User: How does a minibinder hold a site made largely of loops, where charged side chains and exposed backbone lie beside a cluster of histidines?

The target is DOPA 4,5-dioxygenase: MNDKAAPYHAHIYYTLAHRAVAEDLHRRLGELKEAAGIAPILFVGQLRDRKVGPHPIPQFEIHFTKEKLGVIVPILESSGLTALVHPLTDDDLADHTSLAQWIGEPIELDLAPLDPPGMNKGVARFGKTDF

The starting binder is: MYKKYEYKGIPLYFDEENGYIVVSKSSYEKFKEFIEELKKKDKINLKLVYQDDGVYEFEIPKDYNENGEVIKKLLELSLKKLN

Predicted starting complex, target first:
Amino acid sequence: MNDKAAPYHAHIYYTLAHRAVAEDLHRRLGELKEAAGIAPILFVGQLRDRKVGPHPIPQFEIHFTKEKLGVIVPILESSGLTALVHPLTDDDLADHTSLAQWIGEPIELDLAPLDPPGMNKGVARFGKTDF
Amino acid sequence: MYKKYEYKGIPLYFDEENGYIVVSKSSYEKFKEFIEELKKKDKINLKLVYQDDGVYEFEIPKDYNENGEVIKKLLELSLKKLN
């Protein structure tokens, strides 16, 4: 499963005290999303200043394809923020654990709400729904 | 940290302090039955506020969260199966 177009998410974590760092990165990633030609980023999510889903602290997300890891990962590595990079498979738990790549110090996620293996077998991960 | 409850065989994850309910992707369709019951019978309207990472997250209106009204309703529905 090494398709260049395979979908990936990254979550960029921050504290409210250092929100300005995340805001600046968020703006710069948005510029990459709007770049002329082949943009490396498909979606930049809003800053989530509270716990949502499995994410216990503030974060925002970006969507991109596997072939863009070589562009995205260095940017995240230089940011000074902790980030989680994962694929989107039909196994939500594995995506956030065994298939996850951490940049910086890993954060203990709240995994309880994530479906275990087999619960969504063959169900395509639906894309970002509007909100 | 979420506290776990159950509705008709599916797990529900509550952030009781802040008034949110999280369900997994596989549990969402059954959870809609609970949403409709709350809306129709108790006029409690849960708001979808996050859908990503294989989960759906709903906000409980503040006036209902303060006294655990959603949790009370959940327990009532579970207990009614005895009759």

Model: It has to pair polar groups while covering the available nonpolar surface. Here binder D53 hydrogen-bonds to target histidines, while binder Y2, Y13, V22 and V55 gather around target P113. Every structure and binding outcome here is predicted, and none is measured.

User: Should I expect Y50W/G54K to leave binding intact, or change it?

Model: Change it, much for the worse, by prediction. Binder Y50 rests against target V52 and G53, and binder G54 grazes target D92 and R125. The mutant has no reliable pose. A larger ring or the loss of glycine's flexibility could be responsible. The starting design remains the incumbent.

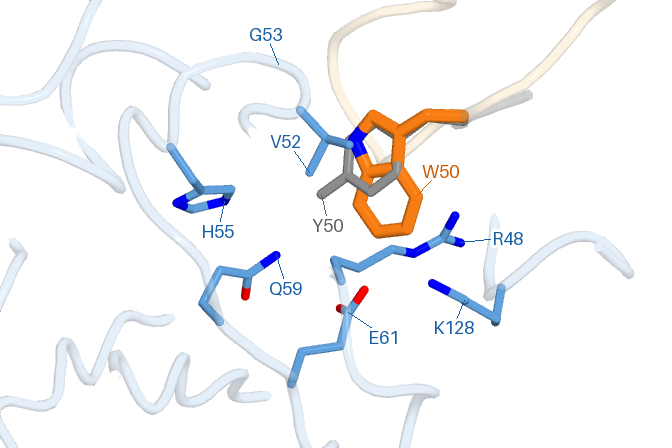
Y50W is overlaid on the earlier pose near target V52 and G53, with the old side chain gray, the new orange and target residues blue. In every panel, a dashed line is a polar contact in that particular model; the text goes by what most predictions agree on, which may be fewer bonds.

User: What verdict would you give M1G/D52Y?

Model: Favourable; predicted binding goes up. Binder D52 pairs with target K128 but sits near the like-charged E61. Tyrosine instead lies against target F43, E61, H63 and D130 and hydrogen-bonds to the backbone from K128 to D130, plausibly replacing repulsion with packing. Binder G1 adds a backbone hydrogen bond to target K51, which methionine only brushes, and binder Y50 trades target G53 for E61. Both mutations enter the incumbent.

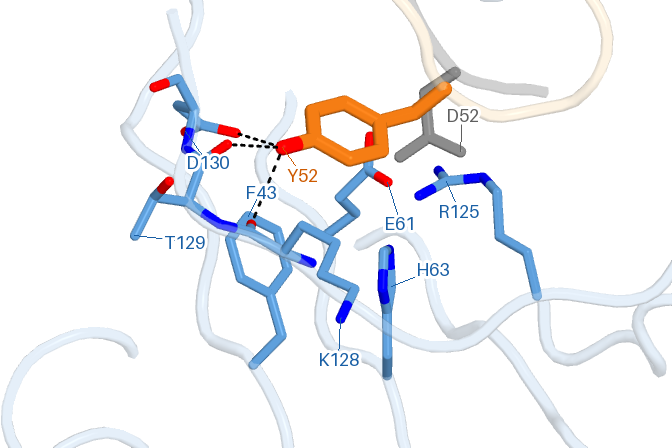
D52Y is shown with target F43, E61, H63 and K128.

User: What is your best estimate: does S24I/Y50K strengthen, weaken or preserve binding?

Model: Weakens it greatly, by this estimate, with no dependable pose. Isoleucine cannot reproduce binder S24's hydrogen bond to target D115. Lysine removes the ring lying against target R48, V52 and E61, and may repel that arginine.

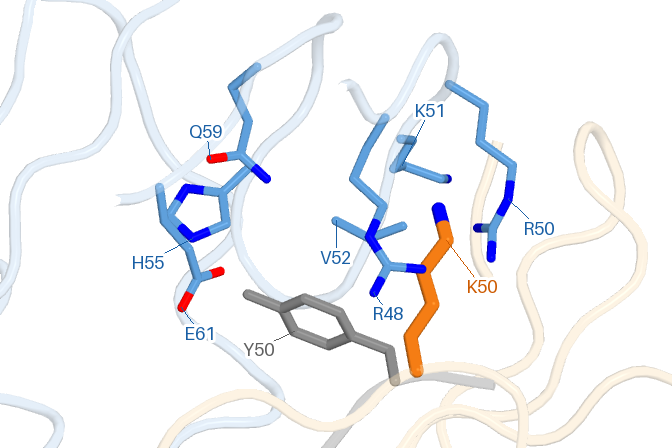
Y50K is overlaid on the earlier pose near target R48, V52 and E61.

User: If we introduce S26Y/E57Y, should the binder improve?

Model: No, expect a steep decline. Binder S26 hydrogen-bonds to target D115 and touches M119, while binder E57 forms a salt bridge with target R50 and a hydrogen bond to the G53 backbone. No convincing complex emerges, perhaps because bulky rings fit these polar contacts poorly.

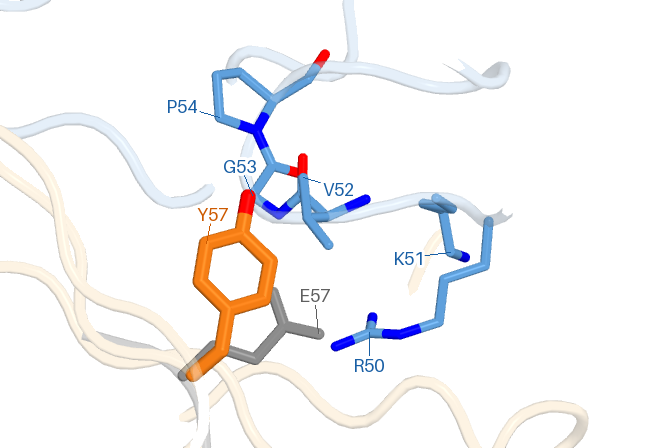
E57Y is overlaid on the earlier pose near target R50 and G53.

User: Would S26R/E57Q leave binding intact?

Model: No, predicted binding falls sharply, and the pose is uncertain. Glutamine keeps glutamate's shape but lacks the charge that complements target R50, while arginine may crowd target D115. Either could explain the loss.

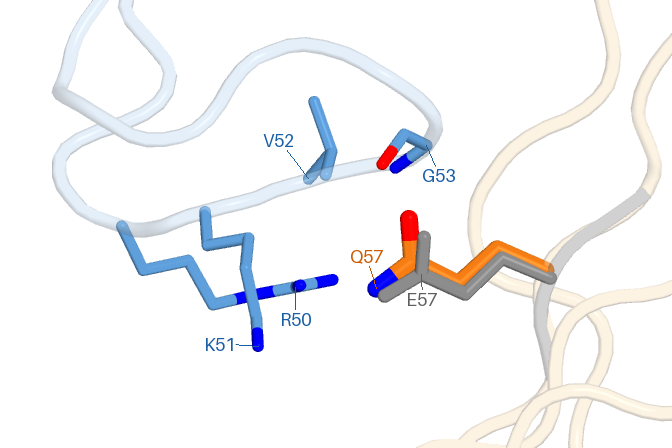
E57Q is overlaid on the earlier pose near target R50 and V52.

User: What is the verdict on Y52D/G68K?

Model: Unfavourable; modelled binding goes down. Aspartate regains the salt bridge to target K128 and hydrogen-bonds to H9, but gives up the ring's contacts with F43 and H63 and again faces E61. Binder position 68 makes no lasting contact either way, so losing tyrosine is the likelier cause.

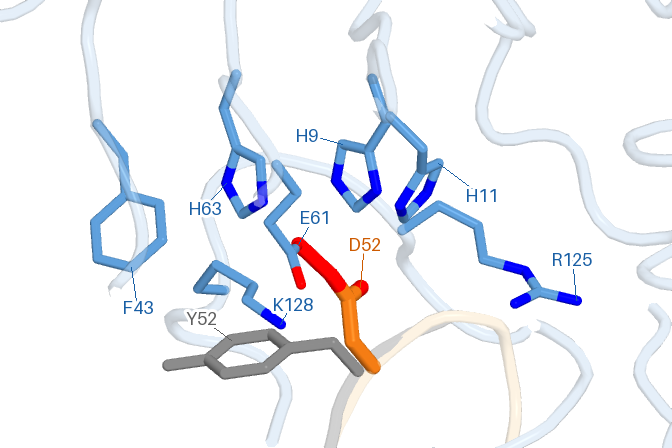
Y52D is shown with target H9, F43, E61 and K128.

User: Does Y13F/K25R strengthen, weaken or preserve binding?

Model: Strengthens it, by this estimate. On its strand, binder F13 keeps the packing against target A112 and P113 without tyrosine's hydrogen bond. In the first helix, binder K25's backbone bond to target D115 gives way to arginine's salt bridge with target D92, hydrogen bond to the T89 backbone and contact with N120. These may outweigh repulsion from target R125, though neither mutation is tested alone. Both join the incumbent.

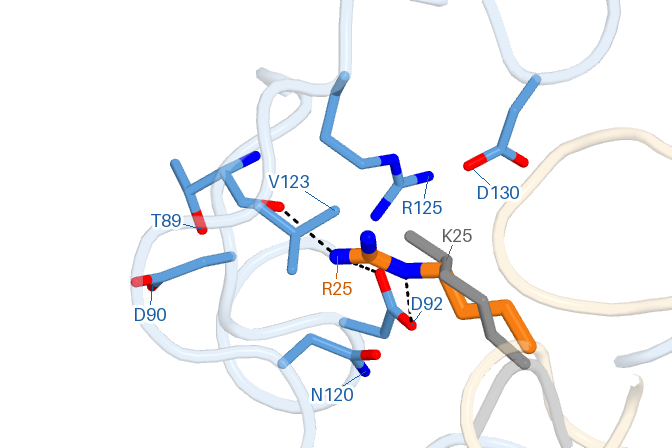
K25R is shown with target T89, D92, N120 and R125.

User: Should we expect improvement from N65G/G68K?

Model: No, expect no meaningful change. Neither the helix position nor the loop position steadily touches the target, before or after, although binder E57 loses its packing against target V52. The incumbent stays.

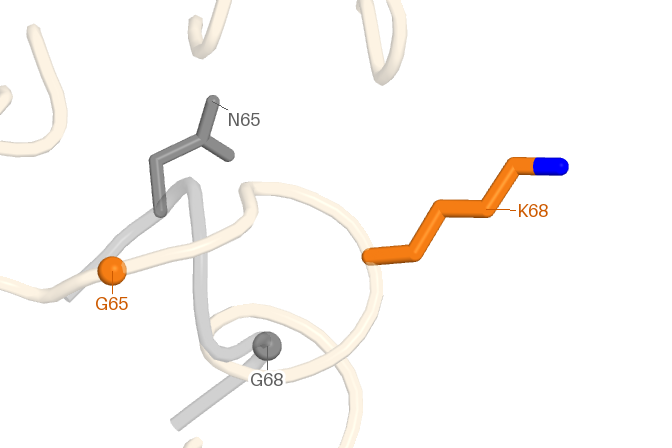
N65G/G68K is shown with the old binder overlaid on the new pose.

User: Should K39R/L79I change binding or leave it intact?

Model: Leave it intact, according to the prediction. These conservative swaps, in a helix and a loop, neither make nor remove a steady target contact. They are not carried forward.

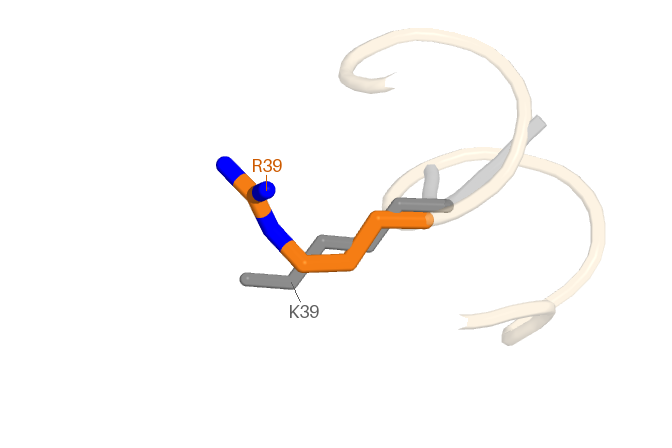
K39R is shown with no target residue nearby.

User: How would you judge N45K/L82F?

Model: Very unfavourable; computed binding drops steeply, with no trustworthy pose. Neither binder N45, in a loop, nor L82, in the last strand, steadily touches the target, so the contacts do not explain this result.

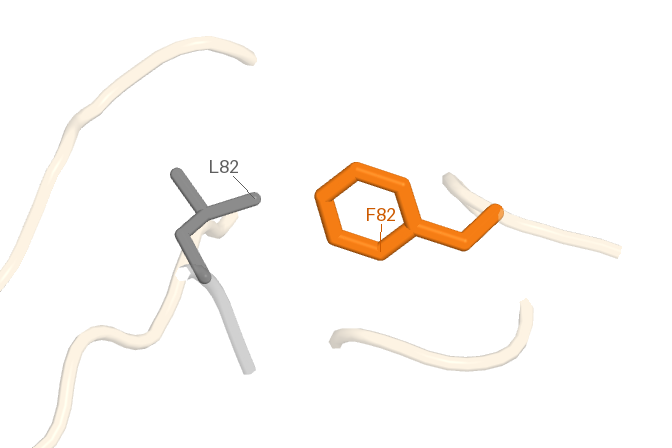
L82F is overlaid on the earlier pose, with no target residue nearby.

User: What is your estimate for Y2K/Y52N?

Model: Much weaker predicted binding, without a settled pose. Binder Y2 lies against target K51, G53, D110 and P113, while binder Y52 covers target F43, E61 and H63. Lysine and asparagine probably cannot replace the broad surfaces of these loop rings.

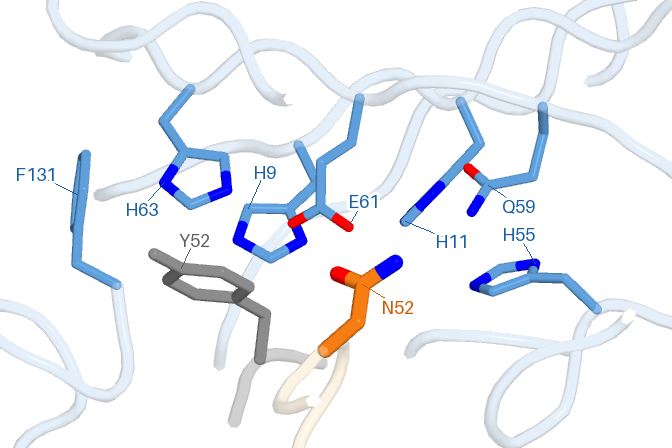
Y52N is overlaid on the earlier pose near target E61 and H63.

User: Would R25V/Y50H improve the binder?

Model: No, expect a large decline. Valine only skims target D92 and N120, losing arginine's salt bridge and hydrogen bond. Histidine keeps contact with target V52 but loses R48 and E61. Shorter reach at both positions may be the problem.

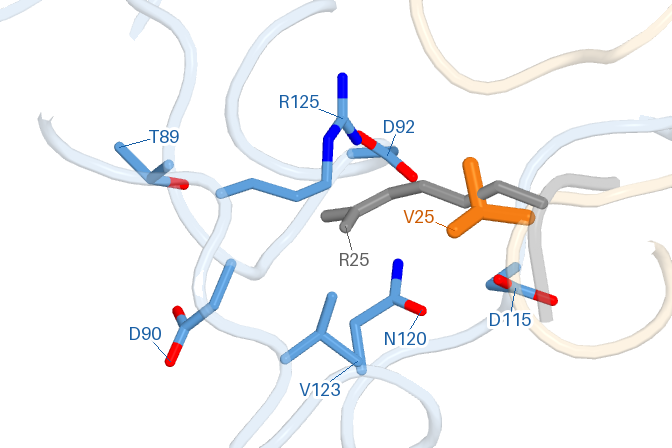
R25V is shown with target T89, D92 and N120.

User: Should I expect E36K/D42F to change binding?

Model: Expect it to stay about the same. The first helix loses acidic side chains, but neither they nor their replacements steadily engage the target. The incumbent is retained.

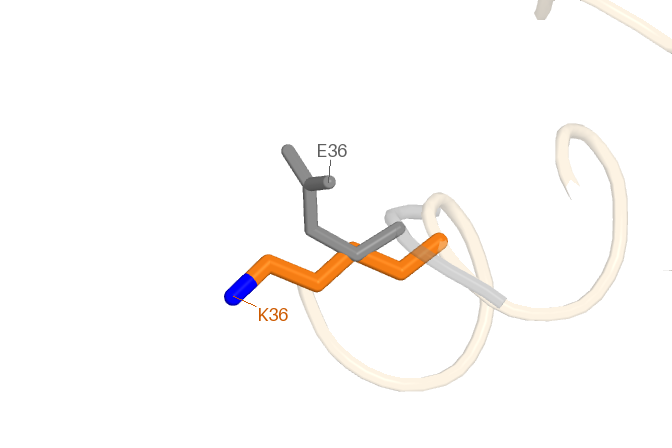
E36K is shown with no target residue nearby.

User: What verdict does Y2M/S26V get?

Model: Strongly unfavourable; predicted binding goes far down. Of binder Y2's partners, methionine keeps only target P113. Valine keeps the backbone bond to target D115 but loses serine's side-chain bond and its contact with target M119. Binder G1 and D15 also let go of target K51, and binder R25 of target T89, suggesting a wider loosening.

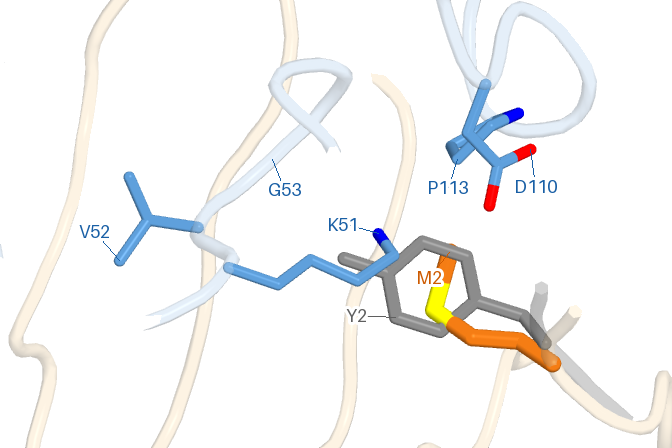
Y2M is shown with target K51, G53, D110 and P113.

User: Does Y50S/E57V strengthen, weaken or preserve binding?

Model: Weakens it severely, by this estimate, and the binder cannot be reliably placed. Serine is probably too small to span target R48, V52 and E61, and valine cannot form the salt bridge to target R50.

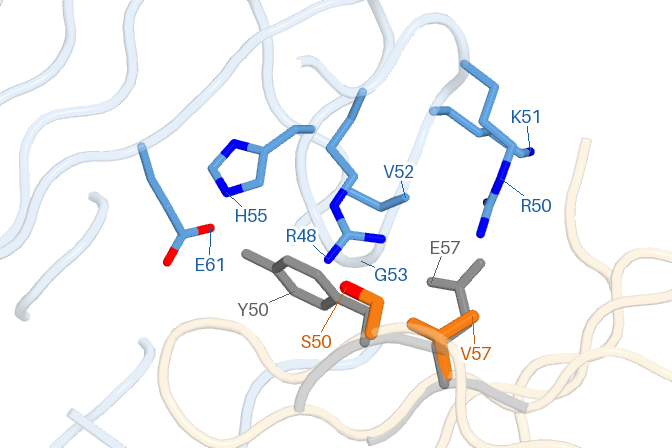
Y50S/E57V is overlaid on the earlier pose near target R48, R50 and E61.

User: If we introduce Y50Q/E57I, should we expect improvement?

Model: No, expect a large decline, again without a credible pose. Glutamine can hydrogen-bond but lacks tyrosine's ring, and isoleucine offers target R50 no charge. The effects of these strand mutations cannot be separated.

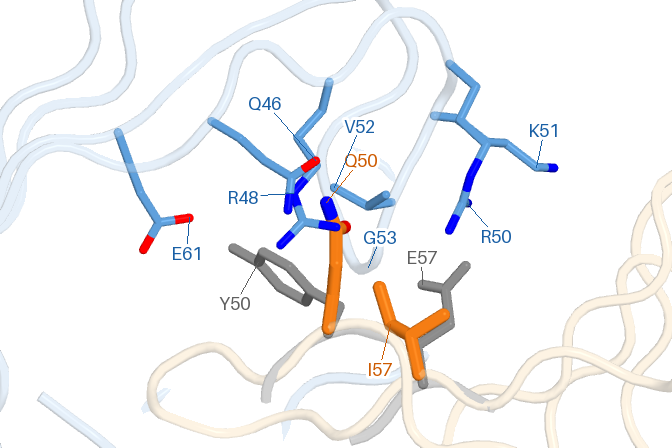
Y50Q/E57I is overlaid on the earlier pose near target R50, V52 and E61.

User: Which design comes out best, and what does this target want?

Model: M1G/Y13F/K25R/D52Y has a confidently modelled interface and is predicted to bind far better than the start.

Its sequence is: GYKKYEYKGIPLFFDEENGYIVVSRSSYEKFKEFIEELKKKDKINLKLVYQYDGVYEFEIPKDYNENGEVIKKLLELSLKKLN

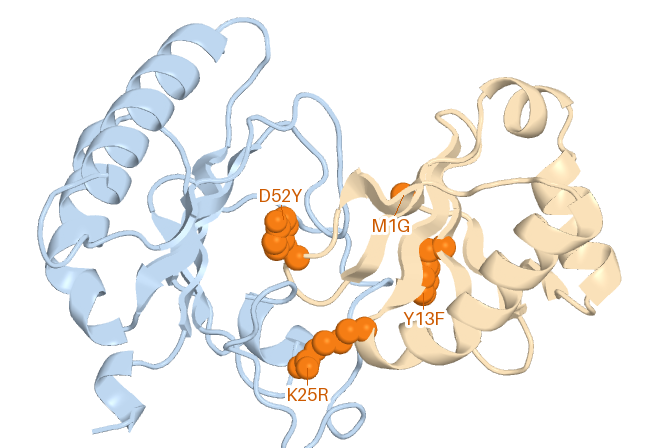
The final complex shows the target in pale blue and the binder in pale orange, with M1G/Y13F/K25R/D52Y as orange spheres.

The predictions favour aromatic rings at binder positions 2 and 13 around target P113, and tyrosines at 50 and 52 beside target E61. They also favour matched polar partners: binder R25 for target D92, binder E57 for target R50, and small serines at 24 and 26 for target D115. Binder D53 hydrogen-bonds to target H11, H55, H86 and H96, and binder V22 and V55 touch target P113, though no mutation tests these.

Because the mutations come in pairs, each preference is an inference. Taken together, the predictions argue against an acid at binder position 52, replacing the interface serines or the tyrosines at 2 and 50, neutralizing E57, and assuming that a position away from the interface is always safe to change.